A binder for this site on pyridoxine/pyridoxamine 5'-phosphate oxidase from Actinomycetes faced two kinds of chemistry. Leucines and alanines formed a nonpolar helical face, while arginines, lysines and glutamates lay around it and on nearby strands and loops. The problem was to cover the first without leaving the second buried and unpaired.

Target sequence: MRVEYGSAEKDGSPDLDADWLADGWLALFRAWMADAERAGIAEPNAMVLATVAEGRPVSRSVLCKNADETGITFFTNYDSAKGLELAATPYAAVTFPWYLLGRQIHIRGPVSRVDRQVTKDYWSKRPRGSQLGAWASHQSRPIASRAALLEQLAEVTARFADSEQVPVPPNWGGYLIAPEVVEFWQGREDRVHNRIRVIGGQVERLQP

Starting minibinder, 78 residues: GYDDFDDDVVDELFKAVGDDDEELKEALKKKLRAIPDDNKDRKRDLMRVLLIFLKGARDFDPEDFEDADEEFERFFER

The two are predicted to dock like this:
């Protein structure tokens, strides 16, 4: 199945140009994220995270929670499959697949855990239900019945019933993906697609 | 909005999320009744967490459901 992408006539957007990235990747990343929000993409910060498991690629969707000059951040259980994979091979690639806009952003680079205070600051802003869910998921494993799952949820809520603040689980936290390579892709229906790559301070237009 | 967590609220929750598991529904009702009526925050917490898992048919890790509490509040403000 072929995906048809937009054009200036269809969506009114100007052609992506290398000079937009003269000061790095972040300003355009933020602008395209804002465009995705305005276009009504349901979860514009959703990204496909690729990791390595025993020399083989694995992927799943996660949510980008922060972007700054040092890179992009998502949060997870460090003991999850993705957490163990990143511990073994601390490098990841992500794709923001904004197909409705004919756009993609690719970021890849080294991965590290964010400072614990960064995790705590982010955690303090999560709704209580999400905090309790993180504790329940942290304790989750394959479970014989949904009634057994309910028992686990009830135990978590009882555990924190008297706590105004739910503490961050020890093995929950953020990962930073440093922006070693960032690529912007803009599809054009009747034109050569625009592809621009940022590596360090260097900006290159790529052939389609 | 809802001030109480009784059997009717559980019925409405399961209906709203499209879950027809009667055994789970009855188990939740039993758990809620065992929590003292003066501990509404604990009942609220249990409903919040269960909502996350009932809505978690998505491809994301359960820890990525940032809006679960917002959906809980919207459900109970009818």
């Amino acid at each position: 199945m072929r995906v048809e992408y937009g054009s200036a006539e269809k969506d009114g957007s100007p052609d992506l140009d290398a000079d937009w990235l003269a000061d790095g990747w972040l300003a355009l990343f933020r602008a395209w994220m804002a465009d995705a929000e305005r276009a009504g993409i349901a979860e514009p910060n959703a990204m496909v995270l690729a990791t390595v498991a025993e020399g083989r690629p694995v992927s799943r969707s996660v949510l980008c929670k922060n972007a700054d000059e040092t890179g992009i951040t998502f949060f997870t259980n460090y003991d999850s499959a993705k957490g163990l994979e990143l511990a073994a091979t601390p490098y990841a690639a992500v794709t923001f697949p904004w197909y409705l806009l004919g756009r993609q952003i690719h970021i890849r680079g080294p991965v590290s855990r964010v400072d614990r205070q960064v995790t705590k600051d982010y955690w303090s802003k999560r709704p209580r239900g999400s905090q309790l869910g993180a504790w329940a998921s942290h304790q989750s494993r394959p479970i014989a019945s949904r009634a057994a799952l309910l028992e686990q949820l009830a135990e978590v809520t009882a555990r924190f019933a008297d706590s105004e603040q739910v503490p961050v689980p020890p093995n929950w936290g953020g990962y930073l993906i440093a922006p070693e390579v960032v690529e912007f892709w803009q599809g054009r229906e009747d034109r050569v697609h625009n592809r621009i790559r940022v590596i360090g301070g260097q900006v290159e237009r790529l052939q389609p | 909005g809802y001030d109480d967590f009784d059997d009717d609220v559980v019925d409405e929750l399961f209906k709203a999320v499209g879950d027809d598991d009667e055994e789970l529904k009855e188990a939740l009702k039993k758990k809620l009744r065992a929590i003292p009526d003066d501990n509404k925050d604990r009942k609220r917490d249990l409903m919040r967490v269960l909502l996350i898992f009932l809505k978690g048919a998505r491809d994301f890790d359960p820890e990525d459901f940032e809006d679960a509490d917002e959906e809980f509040e919207r459900f109970f403000e009818r």

Nothing was measured in the laboratory; all structures and effects on binding were a model's predictions. Each trial altered the running best, and its substitutions were carried forward only where stated.

## Trial 1: D61N

The binder's loop residue Asp61 formed a salt bridge with target Lys82. With asparagine there, predicted affinity was about the same. Asn61 rested against target Leu63, and binder Glu63 took over the bridge, perhaps offsetting the loss.

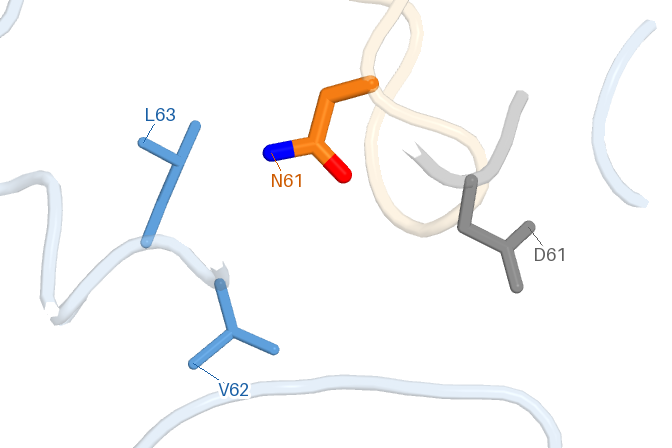
D61N near target Val62 and Leu63, with the old side chain gray, the new one orange and target residues blue. Here and below, any dashes link polar atoms that lie close in one sampled model; the text goes by what most predictions agree on, which may be fewer bonds.

## Trial 2: L28K + D61A

Leu28, on the binder's second helix, touched target Leu150, while binder Asp61 paired with target Lys82. The variant was predicted to bind far worse and had no reliable pose. A charge beside Leu150 or the missing salt bridge could have been responsible.

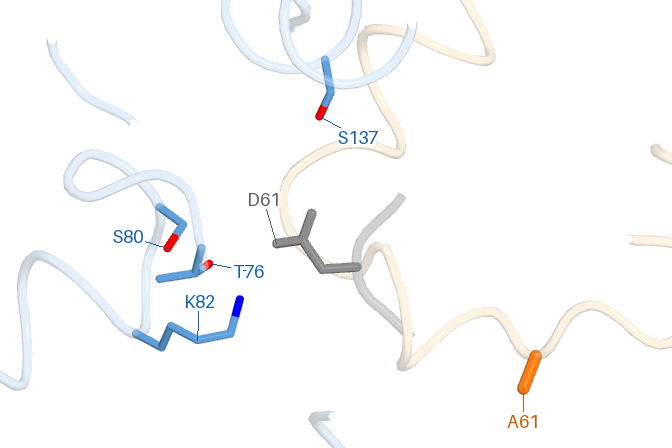
D61A, overlaid on the earlier pose, near target Thr76, Ser80, Lys82 and Ser137.

## Trial 3: D21T + L28F + A68S

Binder Asp21 paired with target Arg146, Leu28 met target Leu150, and Ala68 grazed target Ser130. Predicted affinity fell. The new contacts were uncertain, leaving both the lost charge and the bulkier ring as plausible causes.

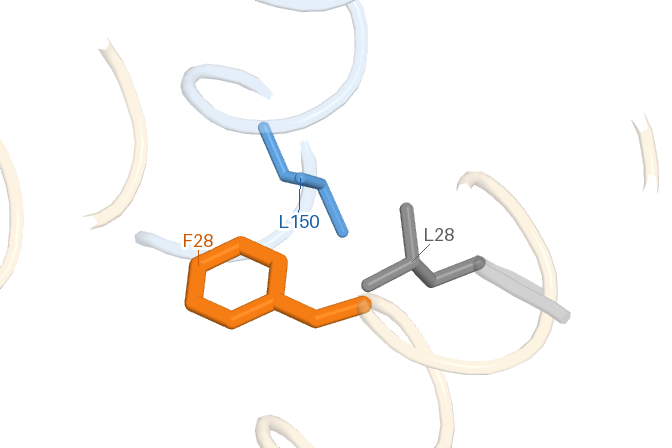
L28F beside target Leu150.

## Trial 4: L28Y + K31R + E66Q

Like Leu28, binder Lys31 touched target Leu150; it also reached Ala154 and paired with Glu151. Binder Glu66 bridged target Lys65 and Arg126. Together the substitutions were expected to reduce affinity greatly. No dependable pose emerged, although neutral glutamine could not have kept either of Glu66's salt bridges.

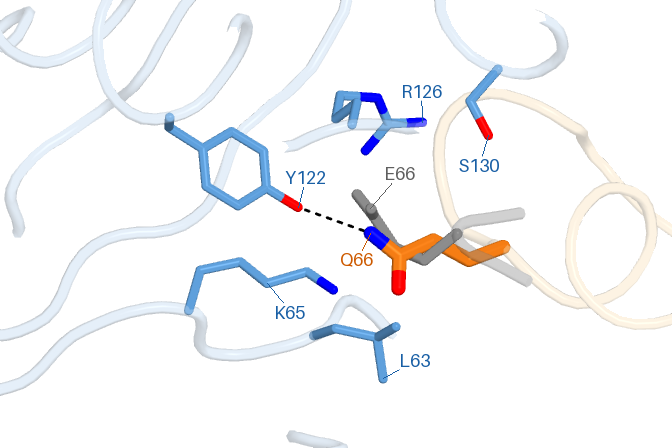
E66Q near target Lys65, Tyr122 and Arg126.

## Trial 5: R42M + F53L + L54K

On the binder's third helix, Arg42 lay against target Ala158 and Ala161, Phe53 covered target Ala136, Leu149 and Leu153, and Leu54 brushed target Arg146. Predicted affinity fell sharply, and the binder's placement became uncertain. Reduced nonpolar coverage or a positive charge near Arg146 may have contributed.

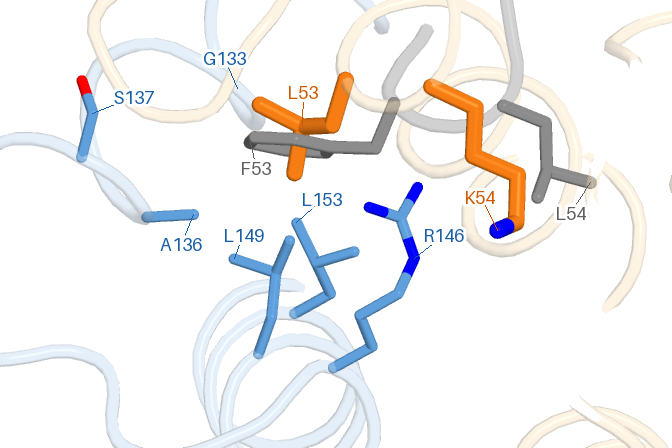
F53L + L54K near target Ala136, Arg146, Leu149 and Leu153.

## Trial 6: L24R

Binder Leu24 nestled against target Arg146 and Leu150. This single substitution was predicted to make binding far worse. The complex could not be modelled reliably, but arginine probably repelled Arg146 and matched Leu150 poorly.

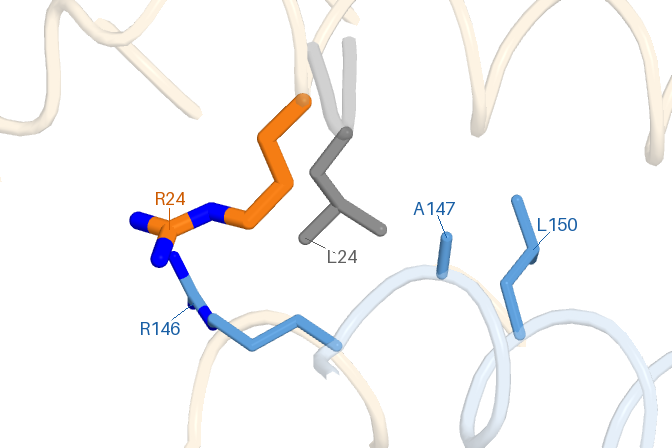
L24R, overlaid on the earlier pose, near target Arg146, Ala147 and Leu150.

## Trial 7: R42K + D61E + E63L

Binder Arg42 touched target Ala158 and Ala161, and Asp61 paired with target Lys82. Binder Glu63 met target Ala134 and Trp172 and made a backbone hydrogen bond to Arg126. The variant was predicted to bind much worse. Without a trustworthy pose the cause stayed open, though only E63L removed a charge.

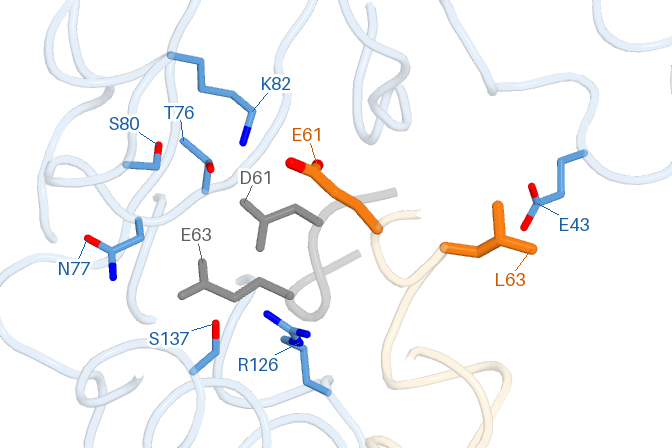
D61E + E63L, overlaid on the earlier pose, near target Glu43, Lys82 and Arg126.

## Trial 8: L28W

Tryptophan replaced the binder's Leu28, which sat against target Leu150. Predicted affinity dropped steeply, and no clear binding geometry remained. The large, rigid ring was probably a poor fit for a space that accommodated leucine.

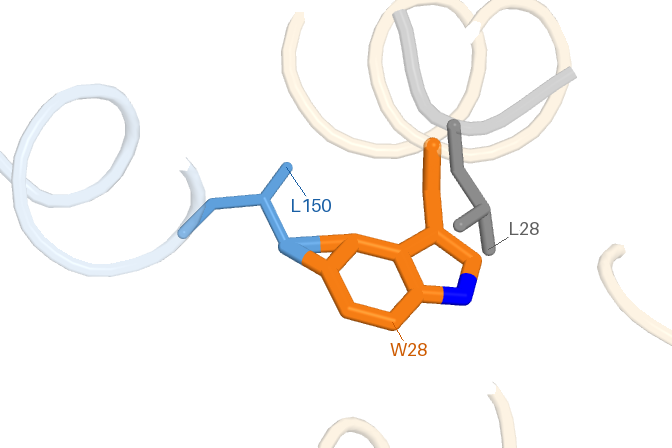
L28W beside target Leu150.

## Trial 9: R42Q

Binder Arg42 contacted target Ala158 and Ala161 without forming a salt bridge. The glutamine variant was predicted to bind better and became the running best. Gln42 kept both contacts, while binder Phe53 lost those with target Ala136 and Leu153. A neutral side chain may have suited the alanines, but the contacts did not explain the gain.

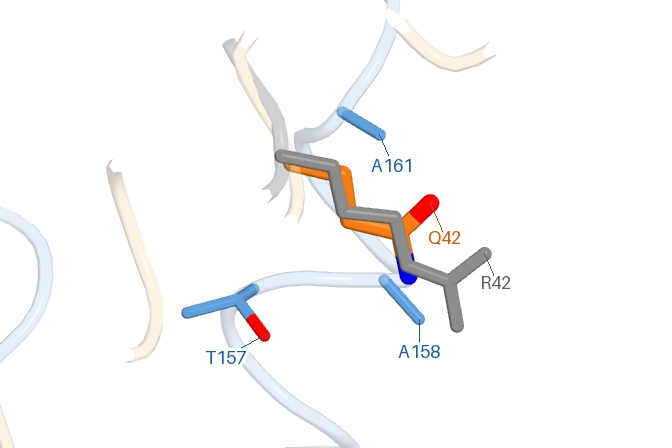
R42Q near target Thr157, Ala158 and Ala161.

## Trial 10: L28M + D45F + L50V

Binder Asp45 paired with target Arg128 and touched Leu132 and Thr157. Binder Leu28 met target Leu150, and Leu50 just reached target Leu153. A large fall in predicted affinity followed, with no settled pose. Losing the salt bridge was one possible cause, altered helix packing another.

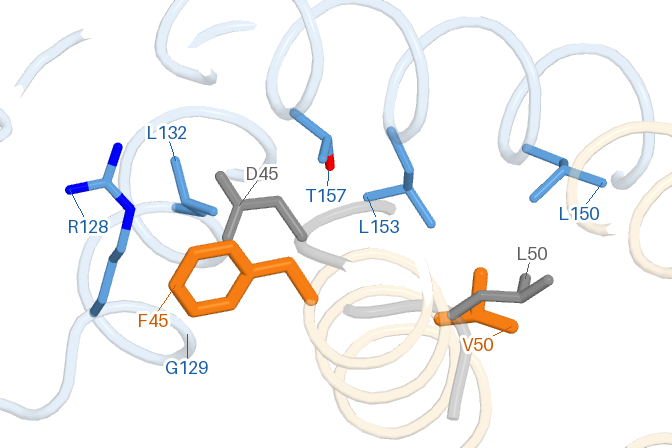
D45F + L50V near target Arg128, Leu132, Leu153 and Thr157.

## Trial 11: K40M + D45L + F65L

Binder Lys40 had no lasting contact, Asp45 paired with target Arg128, and the backbone of Phe65 hydrogen-bonded to target Ser130. The combination was expected to reduce affinity severely. Its pose was unresolved; as in trial 10, removal of the acid at position 45 was suspect but not isolated.

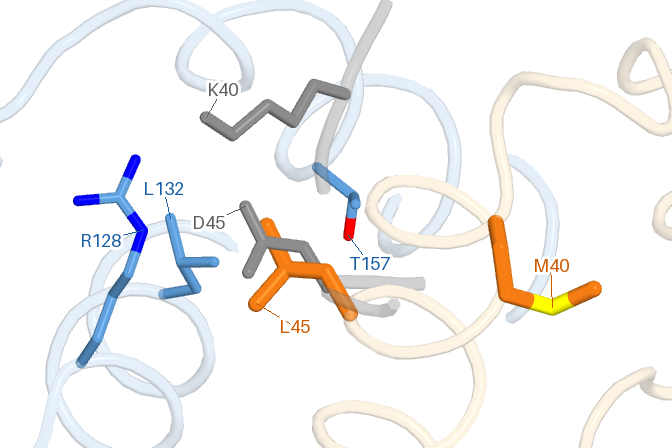
K40M + D45L with target Arg128, Leu132 and Thr157.

## Trial 12: D59F + F60D

These substitutions swapped two binder loop residues, neither in steady contact with the target in the running best. Predicted affinity rose greatly, and the swap was carried forward.

Phe59 settled against target Glu43, Ala46, Ser61 and Leu63. Asp60 touched target Arg60, paired with Lys82 and made a backbone-to-backbone hydrogen bond with Ser61. Binder Arg58 gained a salt bridge to target Glu43, and binder Phe53 reached target Gly133 and Leu153. The new order apparently gave the ring a surface to cover and the acid basic neighbors, though neither substitution was tested alone.

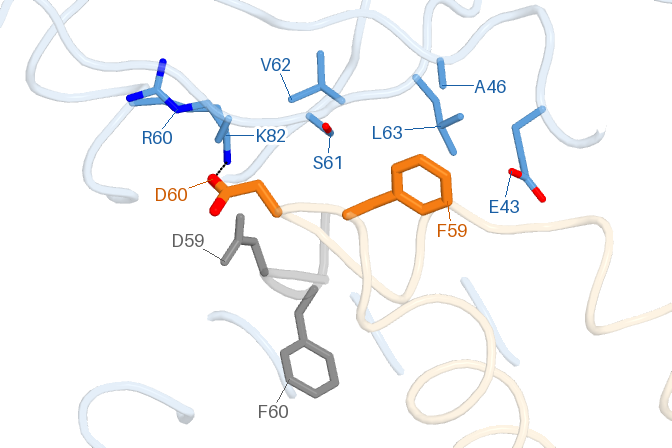
D59F + F60D, with the old binder overlaid on the new pose, near target Glu43, Ala46, Arg60, Ser61, Leu63 and Lys82.

## Trial 13: I52V + F65Y + F76M

Binder Ile52 touched target Gly129, Phe65 lay against target Glu43, and Phe76 had no persistent partner. The set was expected to enhance affinity and became the running best.

Val52 kept its contact and Met76 made none. Tyr65 added a hydrogen bond to target Glu43. Binder Asp69 gained one to the backbone of target Gly129, although binder Arg48 now lay near the like-charged target Arg128. The tyrosine hydroxyl offered a plausible explanation, but its effect could not be separated from the others.

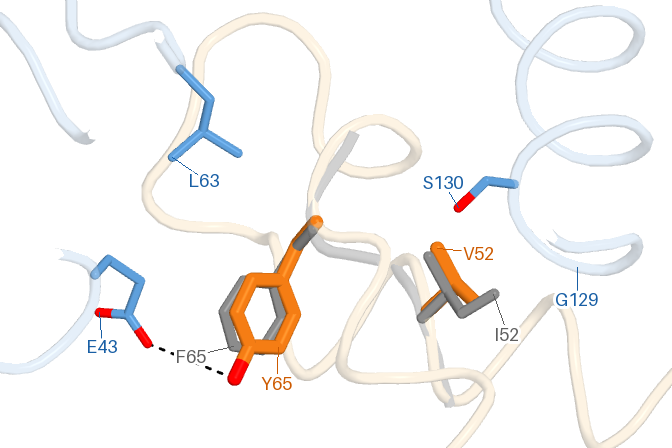
I52V + F65Y near target Glu43, Leu63, Gly129 and Ser130.

## Trial 14: E63M

Binder Glu63 made backbone hydrogen bonds to target Arg126 and Ser130 and touched Gly133 and Ala134. With methionine, the design was predicted to bind far worse. Met63 contacted target Ser130 and Ala134 but lost both hydrogen bonds. An acid probably suited this arginine-bordered region better than a nonpolar chain.

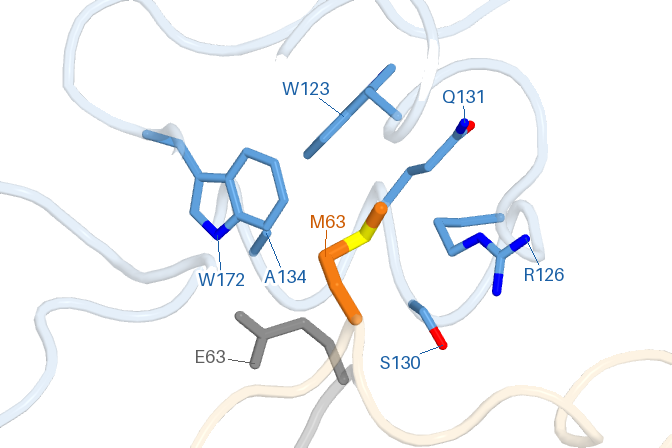
E63M, with the old binder overlaid on the new pose, near target Arg126, Ser130 and Ala134.

## Trial 15: L13F + R58K

Binder Leu13 had no stable target contact, while Arg58 paired with target Glu43. Predicted affinity hardly moved, so the running best stood. Phe13 found no partner, Lys58 kept the bridge, and binder Asp64 gained contact with target Lys65. Either positive side chain seemed adequate at position 58.

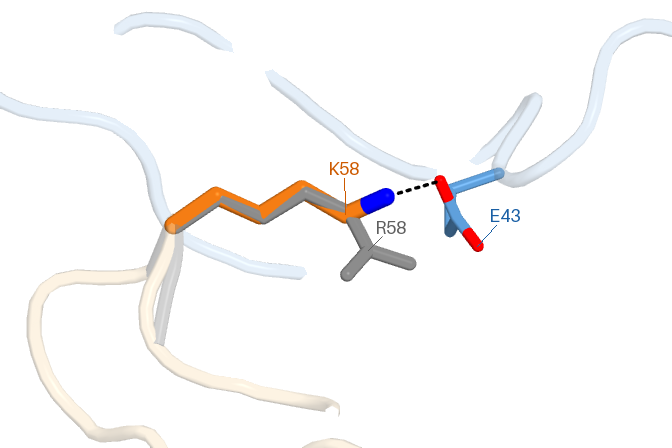
R58K beside target Glu43.

## Trial 16: R48Q + R58K + E63F

Binder Arg48 touched target Arg128 and Gly129, Arg58 paired with target Glu43, and Glu63's backbone bonded to target Arg126 and Ser130. This variant was predicted to bind much worse.

Gln48 removed the like-charge pairing and Lys58 kept its bridge. Phe63 retained the backbone bonds and reached target Ser137 and Leu153, while binder Phe53 lost target Gly133 and Leu153. The missing acid, or competition between the rings, may have outweighed any relief from repulsion.

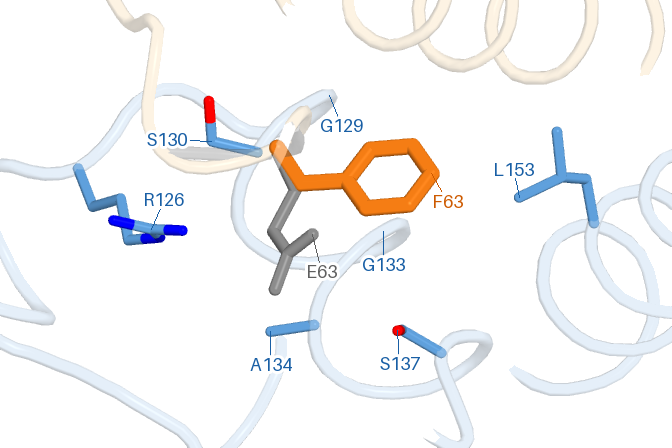
E63F near target Arg126, Ser130, Gly133, Ser137 and Leu153.

## Trial 17: D60Y

Binder Asp60 engaged target Arg60, Ser61 and Lys82. Predicted affinity fell with tyrosine, which kept only the Arg60 contact. The salt bridge and backbone hydrogen bond disappeared, and binder Phe59 lost target Ala46 and Ser61, suggesting that aspartate had also helped to position its neighbor.

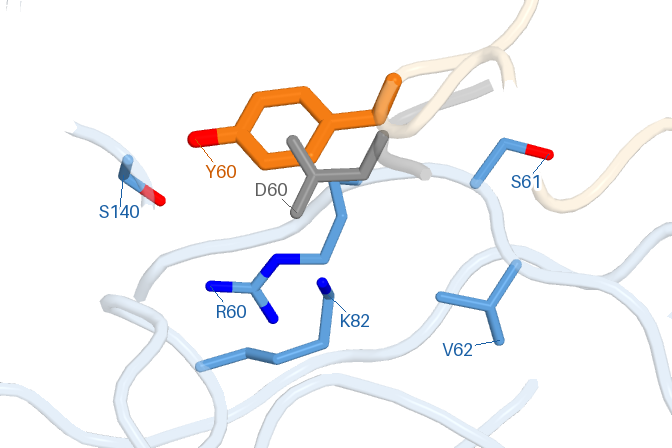
D60Y near target Arg60, Ser61 and Lys82.

## Trial 18: F53L + E63F

Binder Phe53 covered target Gly133, Leu149 and Leu153, while Glu63's backbone held target Arg126 and Ser130. The pair was expected to reduce affinity. Leu53 retained only Leu149; Phe63 reached Leu153 but lost the bond to Arg126. Both the smaller side chain and the absent charge may have mattered.

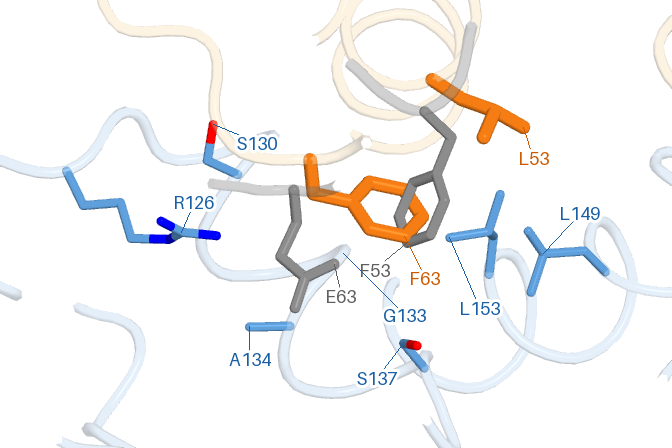
F53L + E63F near target Arg126, Ser130, Gly133, Leu149 and Leu153.

## The final design

The overall best came from trial 13. It carried R42Q + I52V + D59F + F60D + F65Y + F76M and was predicted to bind far better than the start.

Final sequence: GYDDFDDDVVDELFKAVGDDDEELKEALKKKLRAIPDDNKDQKRDLMRVLLVFLKGARFDDPEDYEDADEEFERFMER

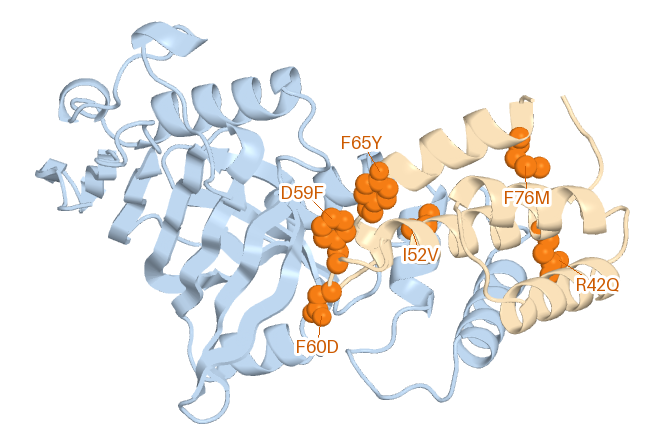
The final complex, with the target pale blue, the binder pale orange and side chains differing from the start as orange spheres.

Along the target helix bearing Leu149, Leu150 and Leu153, the predictions favored a fitted nonpolar face, supplied by binder Leu24, Leu28, Leu46, Val49, Leu50 and Phe53, with neutral Gln42 at one end. Salt bridges bordered it: binder Asp19 and Asp21 with target Arg146, Lys31 with target Glu151, and Asp45 with target Arg128.

In and beside the binder's loop, they favored an aromatic ring at 59 followed by aspartate at 60. The best design also offered a positive residue at 58 and tyrosine at 65 to target Glu43, and kept acids at 61, 63, 64 and 66 in the region of target Lys82, Lys65 and Arg126. The predictions argued most directly against arginine at binder position 24, tryptophan at 28, tyrosine at 60 and methionine at 63. Evidence against removing the acids at 45 and 66, or shrinking Phe53, came only from combined substitutions.